Researcher: The target is the ribosomal silencing factor RsfS from Methylohalomonas lacus: MTHNEMLTSTIVTALDDMKAIDVQVLDVSEITSFTDTMIIASGRSDVQVKALANGVVAAVKEQGIQPIGVEGVPSEWILVDLGDAVAHIMHPTARAYYQLEKLWSGDLSMPEDSIQESARH

The starting design is an 88-residue minibinder: MEKLSKAERRRKFEEIRKKFNLGVLGPTFVMLMDVFAYSSPKQQEKMAKNILKIYKSMKPEEQKIIKEAAKESPILYEAYKELLKFEQ

This is the structural model for those sequences.
């Protein structure tokens, strides 16, 4: 298991354990230089968004990874920068408005077909 | 203007984050500016409206901070200026 696979698994497991909704994992390593993996997930309230972000931070710290930054606490959108991964924890309203998945998945240049979702492991 | 390596671009982003309070939208915007800067003109055209949506959602004082942060990298600042041409 690579470092990126282990980091992604740690983040996704924390989100699933805390009942995050619509967890999506995007490989952005060929798209941007800033990170390799983008994880996008939702909480049903500002309180759950904060709890999810805190849970991700706690989980990666337990694996010896110090977050580079956590932005937007408390808010309907929290960004957790872990270097090789970035997690966006968003209220569904903000997520629908900004549609980050489309920018990172290359959907702007894709056929009208929907994007394959593969993040639920 | 020479392209920076992936590691150098990541280090520059980290420096910018330490120097500026980018807020919630700023880090995402700067990451997208990196993608925009290294994208073809055709891809830039496709991306511009969605990236501008993020920029226009910022308060004016946040936009000022983003402009100053972009100036820390010639490549990012040129991308910032190119993006704003699509605002028309």
């Amino acid at each position: 298991m690579t470092h990126n696979e282990m980091l992604t698994s740690t983040i996704v497991t924390a989100l699933d354990d805390m009942k995050a909704i619509d967890v999506q994992v995007l490989d952005v390593s060929e798209i941007t230089s800033f990170t390799d993996t983008m994880i996008i997930a939702s909480g049903r309230s500002d309180v759950q968004v904060k709890a999810l972000a805190n849970g991700v931070v706690a989980a990666v710290k337990e694996q010896g990874i110090q977050p580079i930054g956590v932005e937007g606490v408390p808010s309907e959108w929290i960004l957790v920068d872990l270097g090789d991964a970035v997690a966006h924890i968003m209220h569904p309203t903000a997520r629908a408005y900004y549609q980050l998945e489309k920018l990172w998945s290359g959907d702007l240049s894709m056929p009208e077909d929907s994007i394959q979702e593969s993040a639920r492991h | 203007m020479e392209k920076l390596s992936k590691a150098e671009r990541r280090r520059k982003f980290e420096e910018i984050r330490k120097k500026f309070n980018l807020g919630v939208l700023g880090p995402t915007f700067v990451m997208l500016m990196d993608v925009f800067a290294y994208s073809s003109p055709k891809q830039q055209e496709k991306m511009a409206k969605n990236i501008l949506k993020i920029y226009k959602s910022m308060k004016p004082e946040e936009q000022k901070i983003i402009k100053e942060a972009a100036k820390e990298s010639p490549i990012l600042y040129e991308a910032y200026k190119e993006l704003l041409k699509f605002e028309q």

How does it sit?

Modeller: Its first helix lies along the target's loop from S33 to D36 and pairs arginines with nearby acidic residues. Its second covers the target's F34, W77, L103 and W104, and its third reaches Y97, Y98 and L103. All structures and binding changes here are computed predictions, not observations.

Researcher: What does N50Q do in the binder's third helix?

Modeller: N50 rests against the target's L103. Lengthening it is computed to be neutral, so the starting design remains the current lead. Glutamine keeps that contact and adds a hydrogen bond to the target's Q99, apparently worth little.

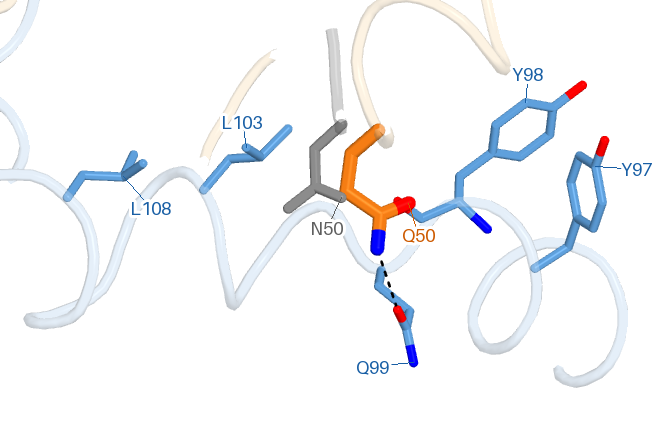
N50Q near the target's Q99 and L103, with the old side chain gray, the new one orange and target residues blue. Here and below, any dashes link polar atoms that lie close in one sampled model; the text follows the consensus of the predictions, so the two can differ.

Researcher: And M31E/Q43H?

Modeller: M31, in the second helix, touches the target's F34, V86 and W104, while Q43, in the third, grazes S109. The pair makes no appreciable predicted difference. Glutamate loses the target's V86 but keeps both rings, and histidine meets its E112, so losses and gains may cancel.

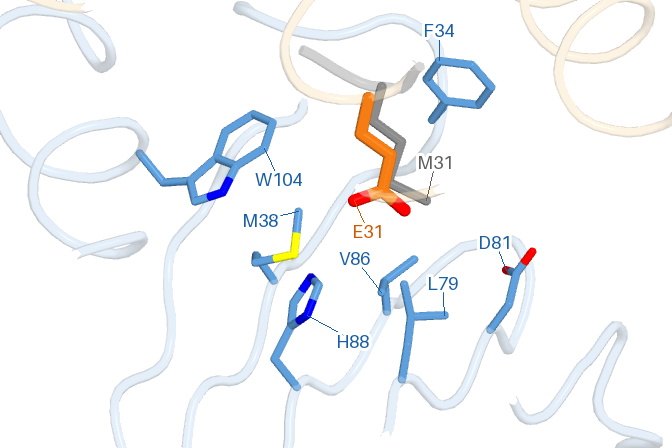
M31E among the target's F34, V86 and W104.

Researcher: What about V24A, early in the second helix?

Modeller: V24 sits against the target's G72 and W77. Trimming it is computed to be favorable, and this design becomes the current lead. Alanine keeps the target's W77, while the binder's R10 trades salt bridges with the target's D36 and D84 for one with D81. A smaller side chain may let the helix settle more comfortably.

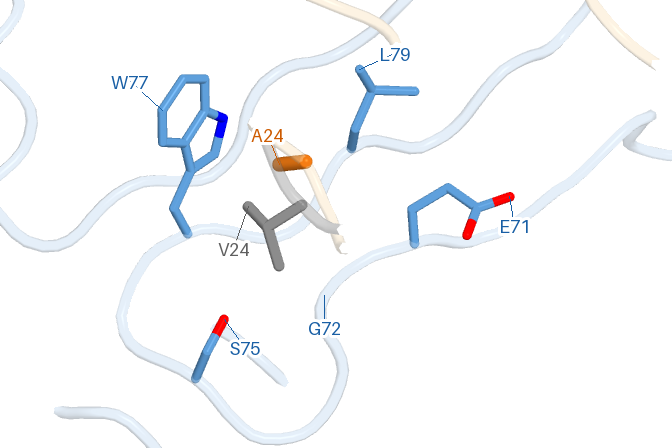
V24A beside the target's G72 and W77.

Researcher: How does F13R/A24P compare?

Modeller: F13, in the first helix, leans on the target's F34, and A24 on its W77. This design is computed to be unfavorable. Arginine bonds to the target's backbone and D81, but the binder shifts, its R10 leaves the target's F34, and proline touches G72 instead of W77. Either swap could be responsible.

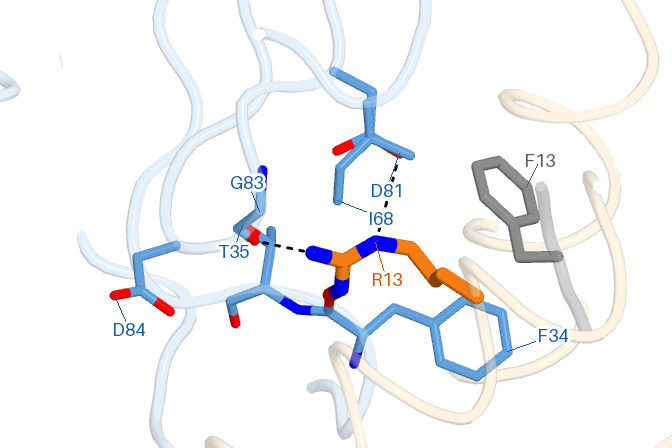
F13R near the target's F34, D81 and G83.

Researcher: What happens with F29L?

Modeller: F29, in the second helix, has no lasting contact with the target. Predicted binding is essentially unchanged. Leucine makes none either, which probably explains the indifference.

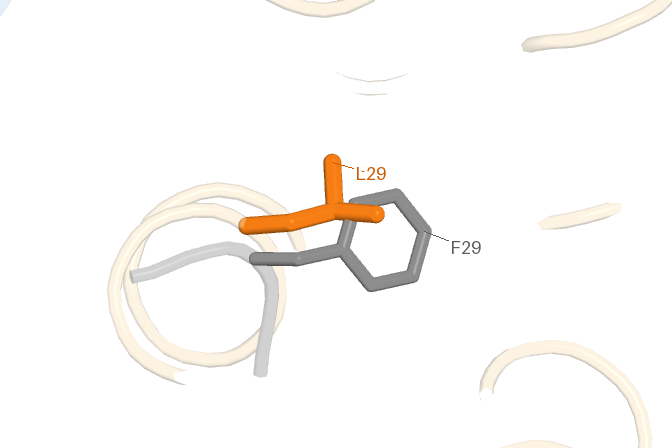
F29L, with no target residue near enough to show.

Researcher: And R9L, in the first helix?

Modeller: R9 touches and hydrogen-bonds to the target's S33. The swap is computed to be neutral. Leucine cannot make that bond but lies against the target's S33 and F34, so nonpolar contact may compensate.

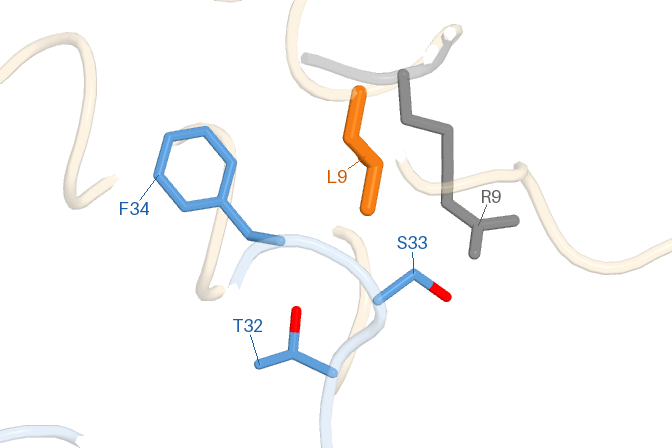
R9L by the target's S33 and F34, with the old binder overlaid on the new pose.

Researcher: What comes of G23A/N50R?

Modeller: G23, in the loop before the second helix, brushes the target's E71 and G72, and N50 contacts its L103. Together the swaps are computed to be strongly unfavorable, and the binder has no reliable placement. The loop may need glycine's flexibility, or arginine may fit poorly, but the effects cannot be separated.

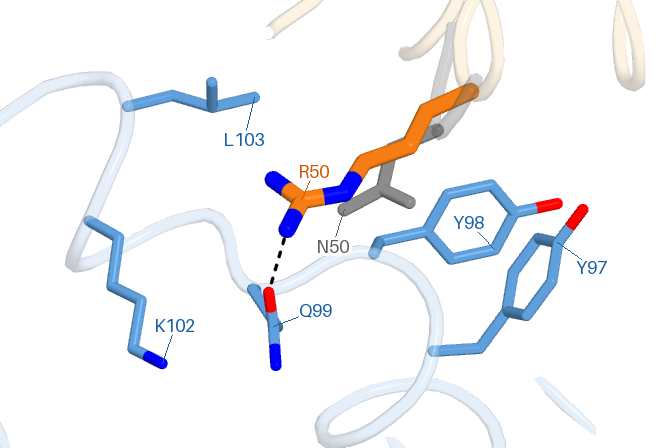
N50R near the target's Q99, K102 and L103.

Researcher: And A24M/N50E?

Modeller: A24 touches the target's W77, and N50 its L103. The computed effect is unfavorable. Glutamate keeps its contact, but methionine meets the target's G72 instead of W77, the pose moves, and the binder's R17 loses the target's E71. Crowding at binder position 24 would fit the earlier designs, though the added charge could also matter.

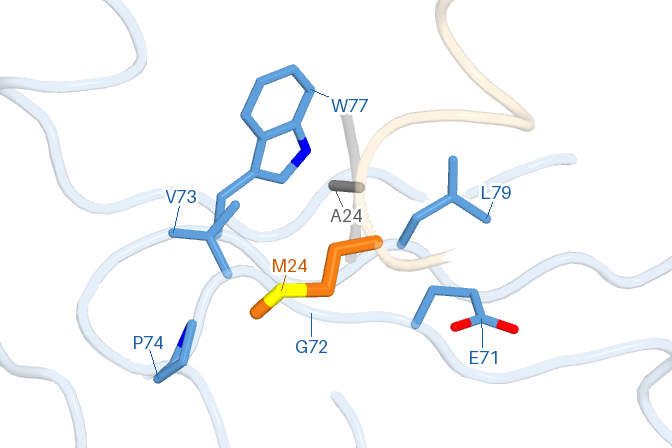
A24M near the target's G72 and W77.

Researcher: How about L32D/K53T?

Modeller: L32, in the second helix, nestles against the target's L103 and W104. K53, in the third, touches the target's Y97 and bonds to its backbone. This pair is computed to be highly unfavorable, leaving no dependable pose. Burying aspartate against hydrophobic side chains is a likely cost, although shortening the lysine may contribute.

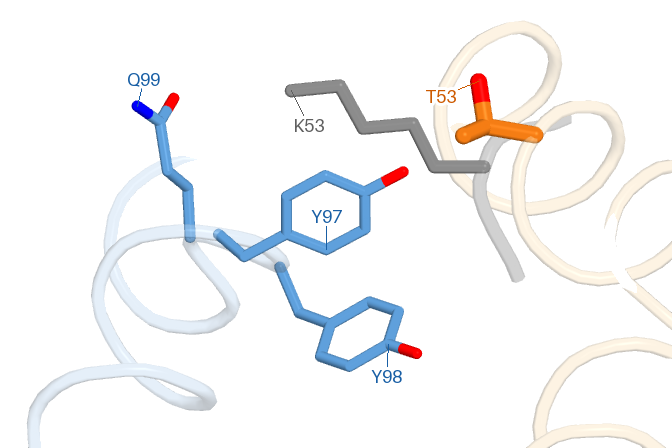
K53T near the target's Y97 and Y98.

Researcher: What does K53R do?

Modeller: The lysine, again, holds the target's Y97 by side-chain contact and a backbone hydrogen bond. The prediction is about level with the current lead. Arginine, also long and positive, preserves both interactions.

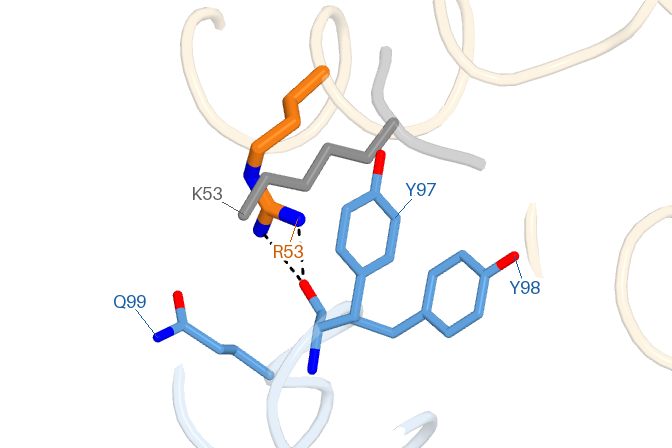
K53R beside the target's Y97.

Researcher: And F13P/E14R, both in the first helix?

Modeller: F13 contacts the target's F34, and E14 its I68. The combination is computed to be unfavorable. Proline still touches the target's F34, and arginine bonds to its backbone and D81, but the binder's R10 loses that aspartate. The arginines may compete, or proline may distort the helix.

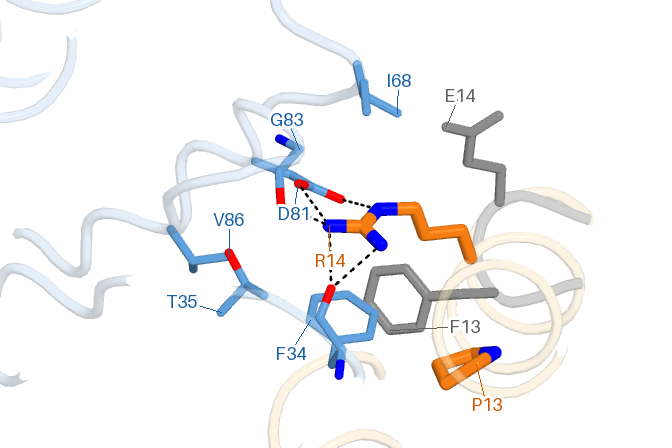
F13P/E14R near the target's F34, I68 and D81.

Researcher: What about E14L/V35I?

Modeller: E14 lies against the target's I68, and V35, in the second helix, against its I31, T32 and W104. These swaps are computed to be favorable, and both carry forward in the current lead. The binder repositions, leucine meets the target's G83, and isoleucine keeps valine's partners. The binder's R10 gains hydrogen bonds to the target's S33 and T35 backbone. Fuller hydrophobic packing or removing a negative charge near an acidic surface could explain the gain.

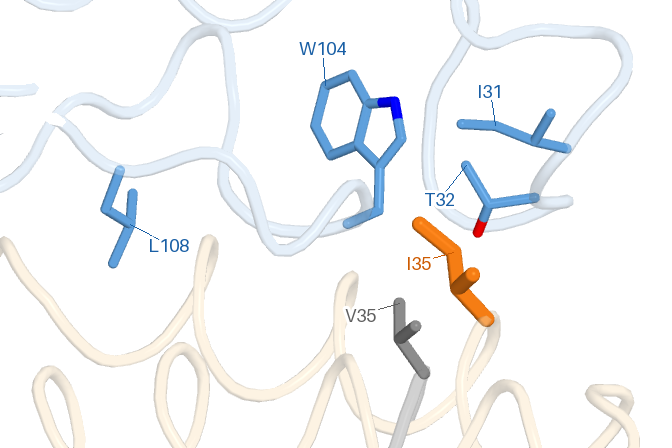
V35I against the target's I31, T32 and W104.

Researcher: How does R17F/A24N fare?

Modeller: R17, in the first helix, now bonds to the target's backbone at F34 and G83 and pairs with D81. A24 now touches the target's E71 and G72. The result is computed to be sharply unfavorable, with no trustworthy pose. Phenylalanine cannot supply arginine's polar interactions, and asparagine may crowd its site, so both are suspects.

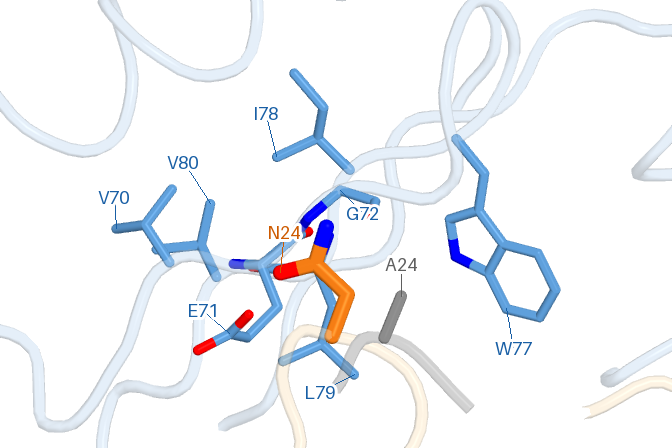
A24N near the target's E71, G72 and W77, with the variant overlaid on the earlier pose.

Researcher: And R10T/K53Y?

Modeller: R10, in the first helix, bonds to the target's backbone from S33 to T35 and pairs with D36 and D84. K53 holds the target's Y97. This design, too, is computed to be very unfavorable. Threonine makes no persistent contact, tyrosine loses lysine's hydrogen bond, and the shifted binder gives up its R17 backbone bonds. Losing R10's network seems the likelier cause, though it is not isolated.

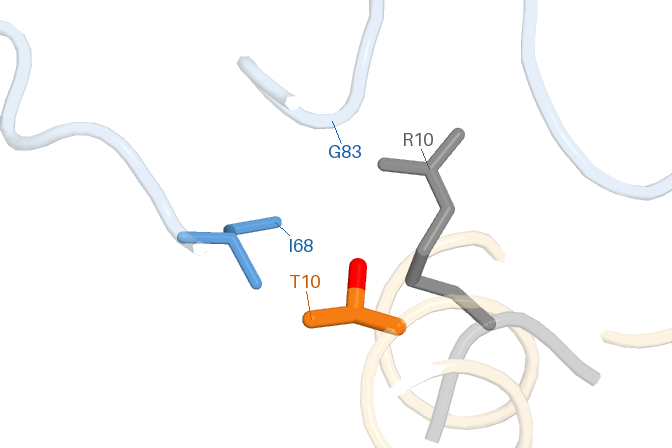
R10T with the target's I68 and G83, the old binder overlaid on the new pose.

Researcher: What does A7E change?

Modeller: A7, in the first helix, does not regularly touch the target. The swap is computed to be neutral. Glutamate also stays clear, so its charge presumably matters little there.

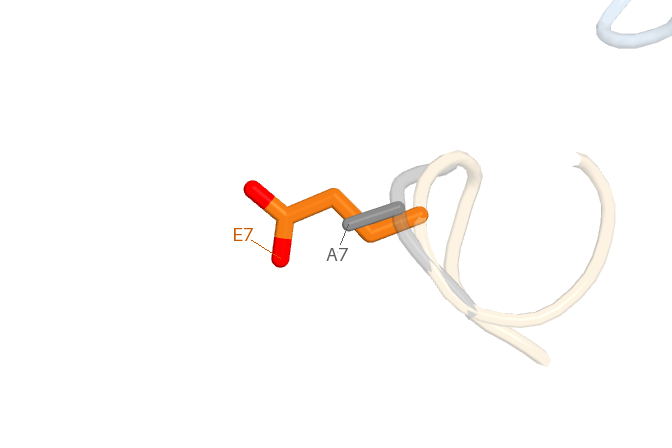
A7E, with no target residue close by.

Researcher: And P27Q/Y80F?

Modeller: P27, in the second helix, sits on the target's F34 and L79, while Y80, in the fifth, has no stable target contact. The pair is computed to be favorable and joins the current lead. Glutamine keeps proline's partners and adds a hydrogen bond to the target's D81, while phenylalanine stays off the interface. That bond is a plausible reason, but an indirect effect of Y80F remains possible.

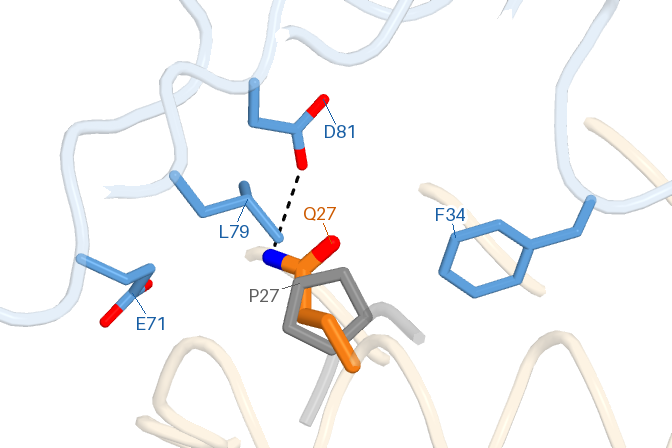
P27Q beside the target's F34, L79 and D81.

Researcher: What happens with D34R/K53E?

Modeller: The binder's D34, in the second helix, hydrogen-bonds to the target's T32 and the backbone of S33. K53 now touches the target's M110 and pairs with E112. Reversing both charges is computed to be strongly unfavorable, and no convincing pose emerges. Arginine cannot accept hydrogen bonds as aspartate does, and glutamate might repel the target's E112.

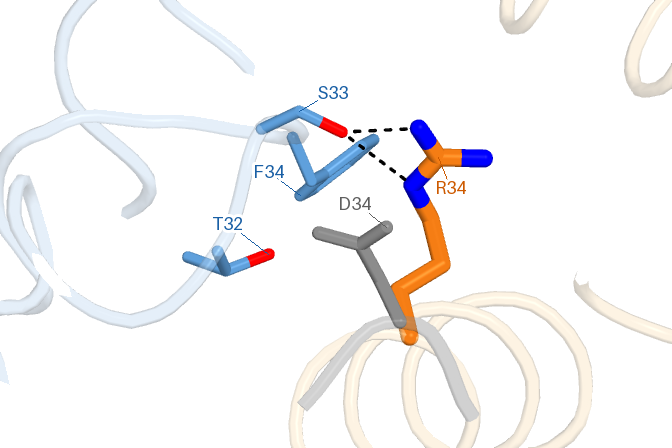
D34R by the target's T32, S33 and F34.

Researcher: How about S57K, in the third helix?

Modeller: S57 only skims the target's Y98. Computed binding stays about the same. Lysine reaches the target's Y97 and Y98, but the binder's K53 loses its salt bridge and I54 loses the target's L103, perhaps offsetting the gain.

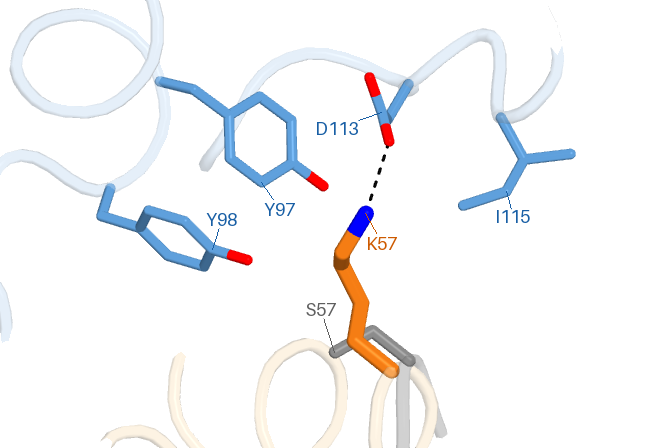
S57K near the target's Y97 and Y98.

Researcher: And D34R alone?

Modeller: The aspartate, as before, bonds to the target's T32 and S33. Even alone, the swap is computed to be severely unfavorable, and the binder's position becomes uncertain. It suffices for a large predicted loss without K53E, suggesting that this site needs a compact hydrogen-bond acceptor.

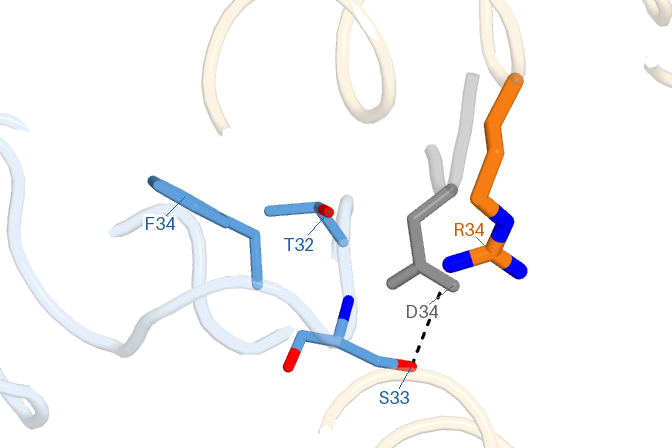
D34R next to the target's T32 and S33.

Researcher: Which design is best overall?

Modeller: The one carrying E14L/V24A/P27Q/V35I/Y80F, which has a confidently modelled interface and is predicted to bind far better than the start: MEKLSKAERRRKFLEIRKKFNLGALGQTFVMLMDIFAYSSPKQQEKMAKNILKIYKSMKPEEQKIIKEAAKESPILYEAFKELLKFEQ

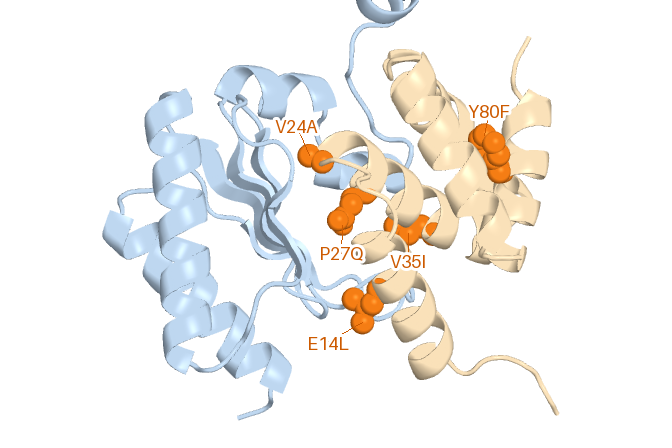
The final complex, with the target pale blue, the binder pale orange and the changed side chains as orange spheres.

Researcher: What does this target want from a binder?

Modeller: The predictions favor a firm polar grip on its loop from T32 to D36. That means aspartate at binder position 34 and probably arginines at 10 and 17, which bond to the target's backbone and pair with its D36, D81 and D84. Glutamine at binder position 27 can also engage that D81.

They also favor hydrophobic residues at binder positions 32 and 35 against the target's I31, L103 and W104, and a small alanine at 24 beside its W77. Leucine at binder position 14 fits too, though it, isoleucine 35 and glutamine 27 each appear only in paired swaps.

The clearest thing to avoid is arginine at binder position 34. Paired swaps also caution against bulk at 24, negative charge at 32, proline at 13 and losing either anchoring arginine. Extra contacts alone do not guarantee stronger predicted binding, especially when existing ones are displaced.